# Antibody substitutions against a Burkholderia LysR family transcriptional regulator

Target sequence: MEIPLCMRYRRCEIRACALVEPLAGEGLELGALYQPLAVVCWNDAGGRHEAPLLDPKHHVFRSDADAVRLSIALAKRFIDTKLAAAPMPAG

Starting antibody Fv, numbered sequentially along each chain: VH: EVQLVQSGAEVKKPGASVKVSCKASGYWFWASNMHWVRQAPGQGLEWIGYINVFNGKTTYRRKFQGRVTMTADTSTSTVYMELSSLRSEDTAVYYCARLDQKTLTLAYWGQGTLVTVSS VL: DVQVTQSPSSLSASVGDRVTITCRSSQSLLYSDGKNYLSWYLHKPGKAPQLLIYEGSNRASGVPDRFSGSGSGTDFTLTISSLQPEDFATYYCQQMLGRLSTFGQGTKVEIK

The two are predicted to dock like this:
Amino acid sequence: MEIPLCMRYRRCEIRACALVEPLAGEGLELGALYQPLAVVCWNDAGGRHEAPLLDPKHHVFRSDADAVRLSIALAKRFIDTKLAAAPMPAG
Amino acid sequence: EVQLVQSGAEVKKPGASVKVSCKASGYWFWASNMHWVRQAPGQGLEWIGYINVFNGKTTYRRKFQGRVTMTADTSTSTVYMELSSLRSEDTAVYYCARLDQKTLTLAYWGQGTLVTVSS
Amino acid sequence: DVQVTQSPSSLSASVGDRVTITCRSSQSLLYSDGKNYLSWYLHKPGKAPQLLIYEGSNRASGVPDRFSGSGSGTDFTLTISSLQPEDFATYYCQQMLGRLSTFGQGTKVEIK
Repeated sequence: MEIPLCMRYRRCEIRACALVEPLAGEGLELGALYQPLAVVCWNDAGGRHEAPLLDPKHHVFRSDADAVRLSIALAKRFIDTKLAAAPMPAG
Repeated sequence: EVQLVQSGAEVKKPGASVKVSCKASGYWFWASNMHWVRQAPGQGLEWIGYINVFNGKTTYRRKFQGRVTMTADTSTSTVYMELSSLRSEDTAVYYCARLDQKTLTLAYWGQGTLVTVSS
Repeated sequence: DVQVTQSPSSLSASVGDRVTITCRSSQSLLYSDGKNYLSWYLHKPGKAPQLLIYEGSNRASGVPDRFSGSGSGTDFTLTISSLQPEDFATYYCQQMLGRLSTFGQGTKVEIK
């Protein structure tokens, strides 16, 4: 079972993990690669919301810890720029 | 406990489309790729493709490209596979299967959905 | 695409027999992480496939000790050391190297 790292940040829940993507066997000599995966959850007057956060540059990592670090960074940036620009609802 | 529950059997005519659902529970739906595999009568298992539920990207075996569409509805934890322009040779049991990220295997399977295509 | 080919296509055996099934891949399944991306499944009519072996040689949880996998790279073997009545089924190997997976054509193990 994949268990995400869960944390709270500015009244939002961040769920972050690394998703394994097997590489094609087209001559690359790379190990398993990890894709950052983050979902931000919050509540407002309209109910509970989830926002999956895509890495616009599509980074992959050899380390699951590095993928999780980027996942958390993307989540905090989203909260700071997209949710903090509007009143944060009581959650 | 991981569970994958598929929609019921379908009977279709050639040229129609079918949409099979696969409802997931017992794991964090976002952190998974969902694969689809079929078995026609008297034939072996045939891999169709997968969807990355997190980003919506799909990969299909070439023979299905253009006829298959996989989608996900995160609000219901459900993956769909739609196969269009049905032919009799598409008669098969269709399975959804979750990729186990640790072993990179299809460790968890739905119960299967029989799709029958007949005139 | 990576293809995997099983041998034999079918076999007849008695309870207690040692059964071997081979899977050959068109290219190496040994990846740079040191793992073989080859798995084995058991499939009975009316039931979903069941994972038996992953990474070429590791038994999945709950799989009896009589099932073993061996091999590396392009050649893999599934062995059932002493066939039981519940083992009459069709067996498949699967490669999961990269994004395009394939199954072998299957090996049907029938009661003699």

All structures and outcomes here are computed predictions, not laboratory measurements.

## The heavy loops and the target's strands

Problem: Heavy W28 rests against target P4, R15, C17, L37 and V39. Heavy W30 contacts target V39 and P52 and hydrogen-bonds to E50, while heavy N33 grazes target L19–E21. Does heavy W28->L/W30->I/N33->M bind less or more avidly than the starting baseline?

Solution: Far less avidly, the prediction says, with no reliable placement on the target. Losing two broad rings may be responsible, but no substitution is isolated.

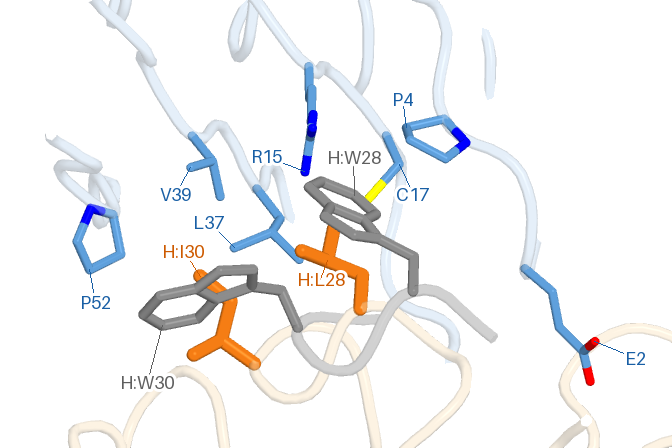
Heavy W28->L/W30->I near target R15, V39 and P52, with old side chains gray, new ones orange and target residues blue. Dashes in these pictures mark polar contacts in a single prediction; a bond that most other predictions lack is treated as absent in the text.

Problem: Heavy W28 spans the patch around target C17 and L37, which heavy A31 only brushes. Does heavy W28->F/A31->Y favor binding or disfavor it?

Solution: It strongly disfavors predicted binding, and the contacts are uncertain. Phenylalanine may cover too little, or tyrosine may crowd the strands.

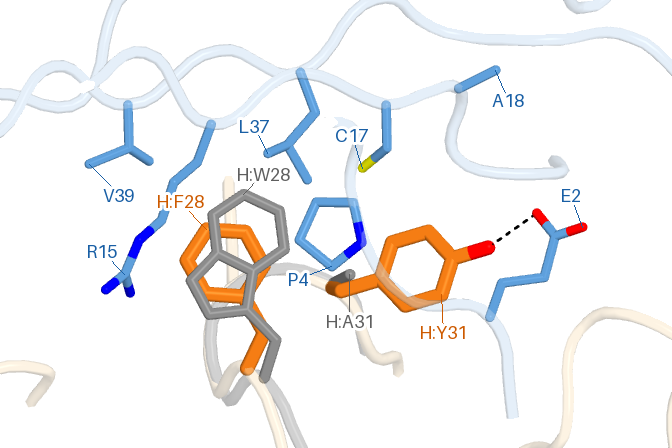
Heavy W28->F/A31->Y beside target P4, C17 and L37.

Problem: Heavy Q101 lies against target E2, L19 and V20, hydrogen-bonding to E2 and the backbone of A18 and V20. Would heavy Q101->I be a step backward?

Solution: Yes, modelled binding worsens sharply, without a dependable pose. Isoleucine's side chain cannot hydrogen-bond, which probably leaves the target backbone unsatisfied.

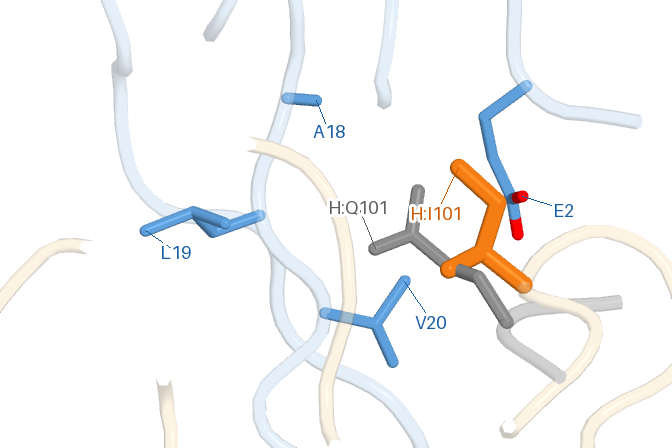
Heavy Q101->I with target E2 and A18–V20.

## The target's loops and neighboring strands

Problem: Light S32 skims target L30 and G31. Would light S32->N tighten or loosen the grip?

Solution: Neither, by the prediction. Asparagine just reaches target R62, apparently trading one marginal contact for another. Serine stays.

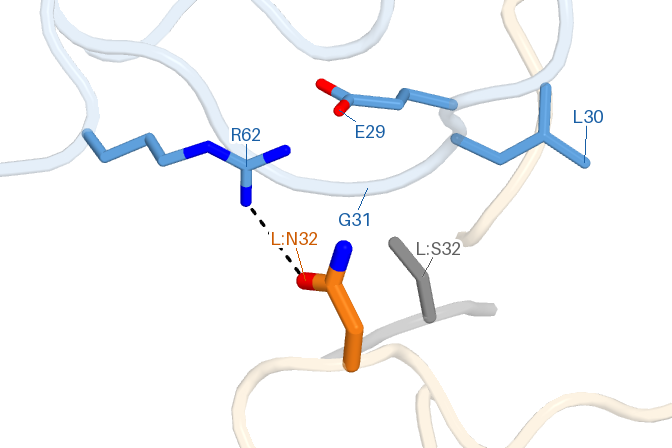
Light S32->N near target L30, G31 and R62.

Problem: Heavy W30 meets target V39, E50 and P52, heavy N52 hydrogen-bonds to target E21 and Q35, and light G98 grazes target P22–G25. Does heavy W30->R/N52->R with light G98->N bind less or more avidly?

Solution: Less avidly in the model, with no trustworthy pose. Arginine may replace tryptophan's flat surface poorly, though any of these substitutions could contribute.

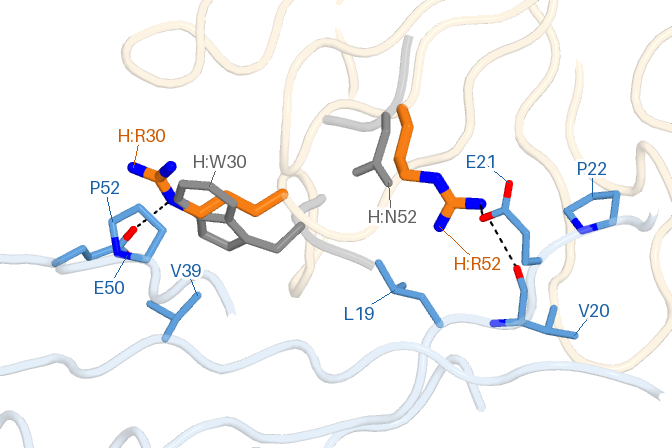
Heavy W30->R/N52->R near target E21, V39 and E50.

Problem: Heavy N52 still bonds to target E21 and Q35, and light G98 borders target P22–G25. Does heavy N52->I with light G98->Y favor binding or disfavor it?

Solution: It favors predicted binding and becomes the baseline. Heavy I52 and Y50 settle against target P22, light Y98 covers target G25, and heavy K57 gains a salt bridge to target E21. Better packing along this loop plausibly helps, but neither substitution earns sole credit.

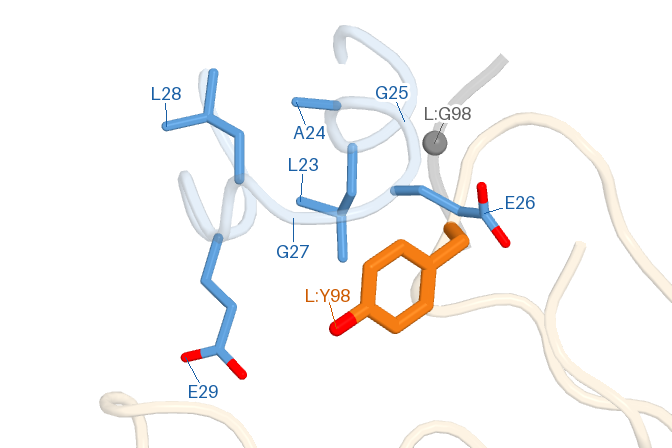
Light G98->Y beside target L23–E29.

Problem: Heavy W28 covers the patch around target L37, and heavy Q101 hydrogen-bonds to target E2 and V20. Would heavy W28->E/Q101->D be a step backward?

Solution: Yes, computed binding falls steeply, and placement is uncertain. Glutamate probably suits the largely nonpolar patch badly, and aspartate may repel target E2.

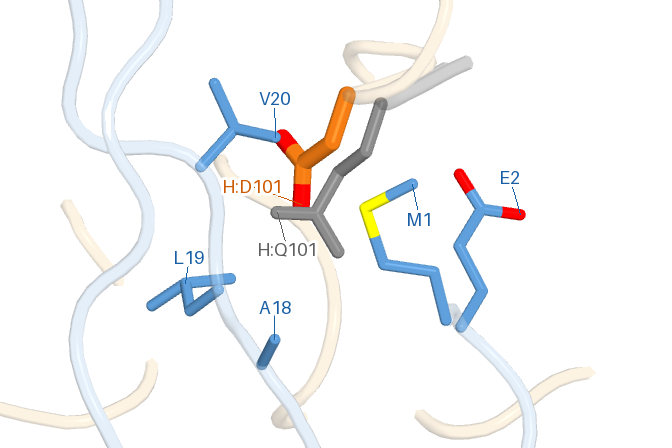
Heavy Q101->D, overlaid on the baseline's pose, near target E2 and V20.

Problem: Heavy N33 now scarcely reaches target P22. Would heavy N33->F tighten or loosen the grip?

Solution: Tighten it, as modelled, so this candidate becomes the baseline. The ring presses against target L19, V20 and E21, likely filling an underused, partly hydrophobic space. Heavy A31 gains packing against target L19, heavy Y50 trades target P22 for a hydrogen bond to E21, and light L97 pairs backbones with target L23.

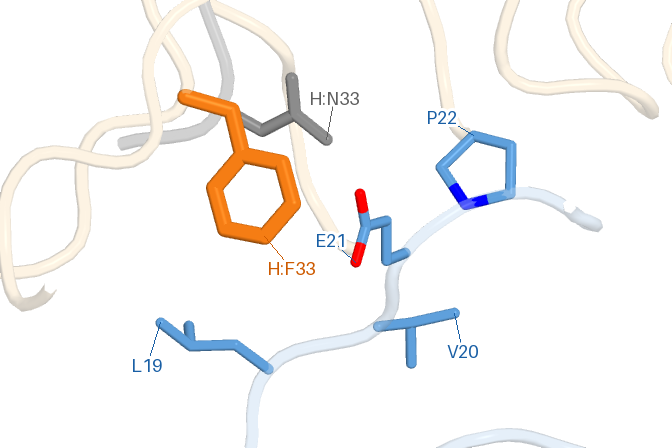
Heavy N33->F with target L19–P22.

## The CDR3 loops and the surface around target V20

Problem: Heavy L99 brushes target E2 and V20, light Q27 brushes target E26, and light S32 has no steady partner. Does heavy L99->F with light Q27->V/S32->N bind less or more avidly?

Solution: About equally avidly in the prediction, so the baseline stands. Heavy F99 meets target P22 while heavy L104 loses target V20, perhaps an even exchange. Neither new light residue makes substantial contact.

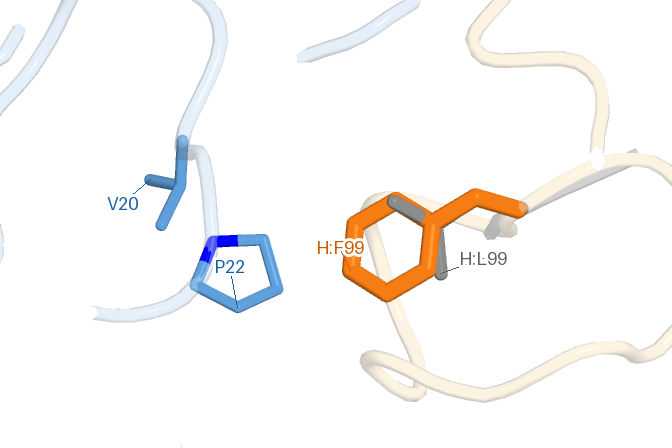
Heavy L99->F beside target V20 and P22.

Problem: Heavy D100 sits near the similarly charged target E2, heavy Q101 bonds to target E2 and V20, and heavy L104 leans on that valine. Does heavy D100->N/Q101->R/L104->S favor binding or disfavor it?

Solution: It greatly disfavors computed binding, leaving no reliable pose. Losing glutamine's fit or leucine's packing may outweigh any relief from charge repulsion.

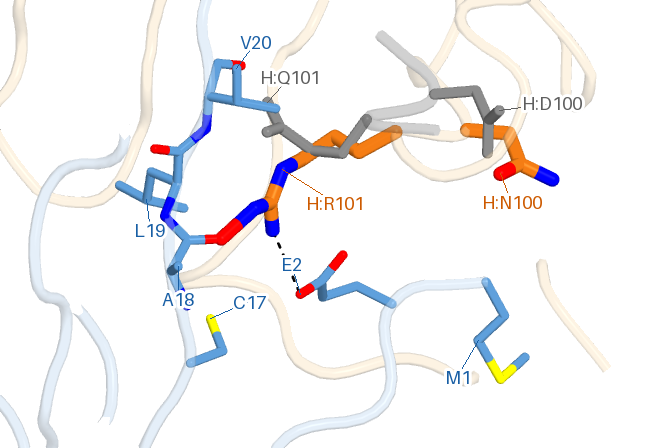
Heavy D100->N/Q101->R near target E2, L19 and V20.

Problem: Heavy L104 contacts target V20. Light R99 lies along target E21–A24, with a salt bridge to E21 and hydrogen bonds to the P22 and L23 backbone. Would heavy L104->F with light R99->P be a step backward?

Solution: Yes, predicted binding is much worse. Heavy F104 contacts target V20–P22, but light P99 only grazes target A24, and light L97 and Y98 lose contacts with target L23. Proline may distort its loop, though phenylalanine's bulk could also matter.

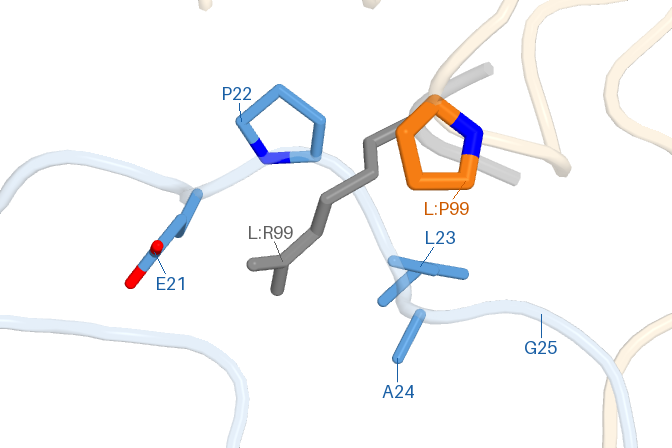
Light R99->P alongside target E21–G25.

Problem: Heavy L99 skims target E2 and V20, and heavy L104 rests on the latter. Would heavy L99->F/L104->K tighten or loosen the grip?

Solution: Neither is expected, and the baseline stays. Heavy F99 reaches target P22, while heavy K104 keeps target V20, presumably through lysine's hydrocarbon stem.

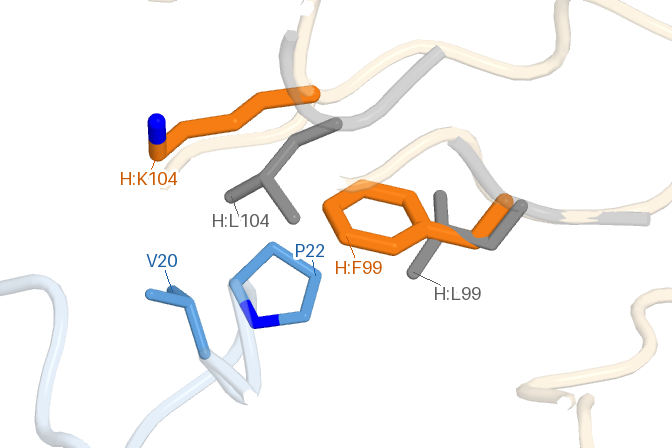
Heavy L99->F/L104->K with target V20 and P22.

Problem: Light Y98 contacts target L23, G25 and E26, and light R99 holds target E21–A24. Does light Y98->N/R99->Y bind less or more avidly?

Solution: About equally avidly, as computed, and neither substitution is kept. Light N98 brushes target L28, and light Y99 lies against target V20 and P22. New packing by heavy F33 and I52 on target P22, and light L97 on target L28, may offset the lost bonds to target E21.

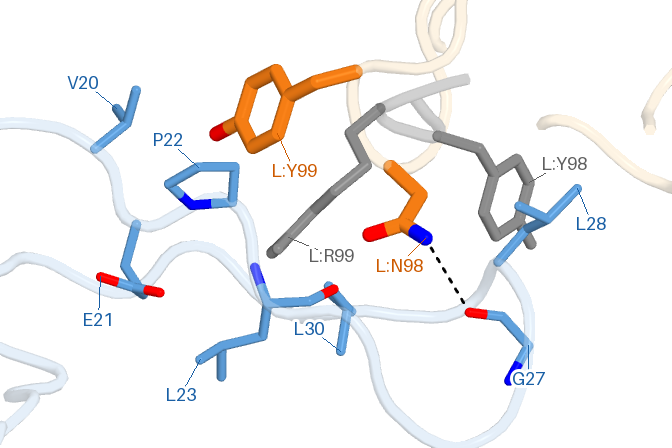
Light Y98->N/R99->Y near target V20, P22 and L28.

Problem: Heavy L99 grazes target E2 and V20, light L97 packs and pairs backbones with target L23, and light L100 has no lasting contact. Does heavy L99->F with light L97->F/L100->E favor binding or disfavor it?

Solution: It favors modelled binding, and all three enter the baseline. Heavy F99 still only grazes the target, and neither new light residue touches it steadily. Heavy F54 gains target Q35, while light Y98 and R99 lose packing within target E21–L23. These contacts do not explain the improvement.

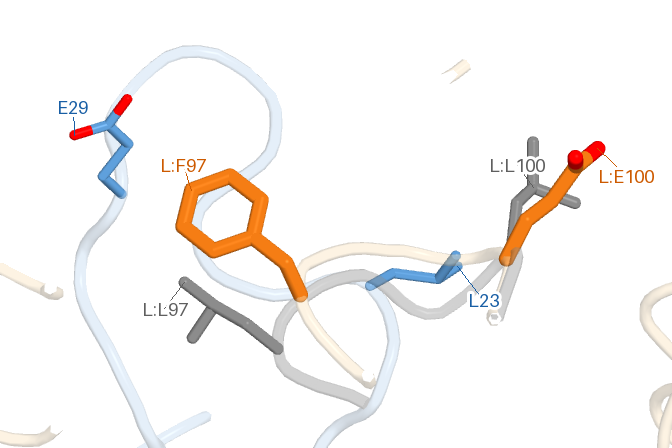
Light L97->F/L100->E with target L23 and E29.

Problem: Heavy F33 sits on target L19 and V20, while light R99 now only brushes target P22, L23 and E26. Would heavy F33->W with light R99->M be a step backward?

Solution: No, the prediction is more like standing still, and the baseline remains. Heavy W33 covers target V20 and P22, heavy A31 loses target L19, and light M99 finds no steady partner. Either aromatic ring seems able to fill this space.

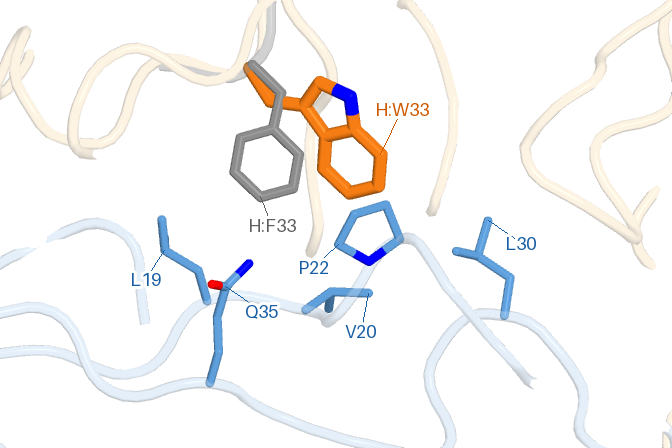
Heavy F33->W near target L19, V20 and P22.

## The whole interface

The best design carries heavy N33->F/N52->I/L99->F and light L97->F/G98->Y/L100->E. It is predicted to bind far better than the start, with moderate confidence in its interface.

Final sequence: VH: EVQLVQSGAEVKKPGASVKVSCKASGYWFWASFMHWVRQAPGQGLEWIGYIIVFNGKTTYRRKFQGRVTMTADTSTSTVYMELSSLRSEDTAVYYCARFDQKTLTLAYWGQGTLVTVSS VL: DVQVTQSPSSLSASVGDRVTITCRSSQSLLYSDGKNYLSWYLHKPGKAPQLLIYEGSNRASGVPDRFSGSGSGTDFTLTISSLQPEDFATYYCQQMFYRESTFGQGTKVEIK

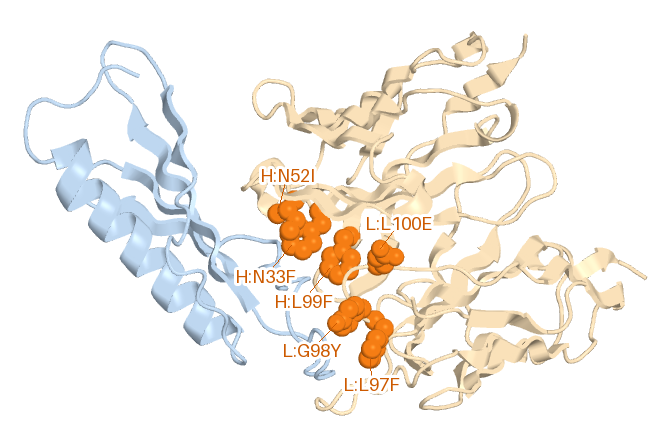
The final complex, with the target pale blue, the binder pale orange and substituted side chains as orange spheres.

The predictions favor broad aromatic cover of the target's strands: heavy W28 around target C17 and L37, heavy W30 on target V39 and P52, and heavy F54 on target Q35 and L37. The clearest isolated gain is an aromatic ring at heavy 33, against target L19 and V20. Nonpolar heavy I52 and aromatic light Y98 are favored as a pair.

They also favor keeping heavy Q101, which hydrogen-bonds to the target backbone. Heavy R98 forms a salt bridge with target E2, and light Y31, S32, D33 and Y37 line target E29–A32, although these contacts are largely untested.

Avoid swapping heavy Q101 for isoleucine. Combined substitutions also argue, less directly, against charge at that position, smaller or charged replacements for heavy W28 and W30, and proline at light 99.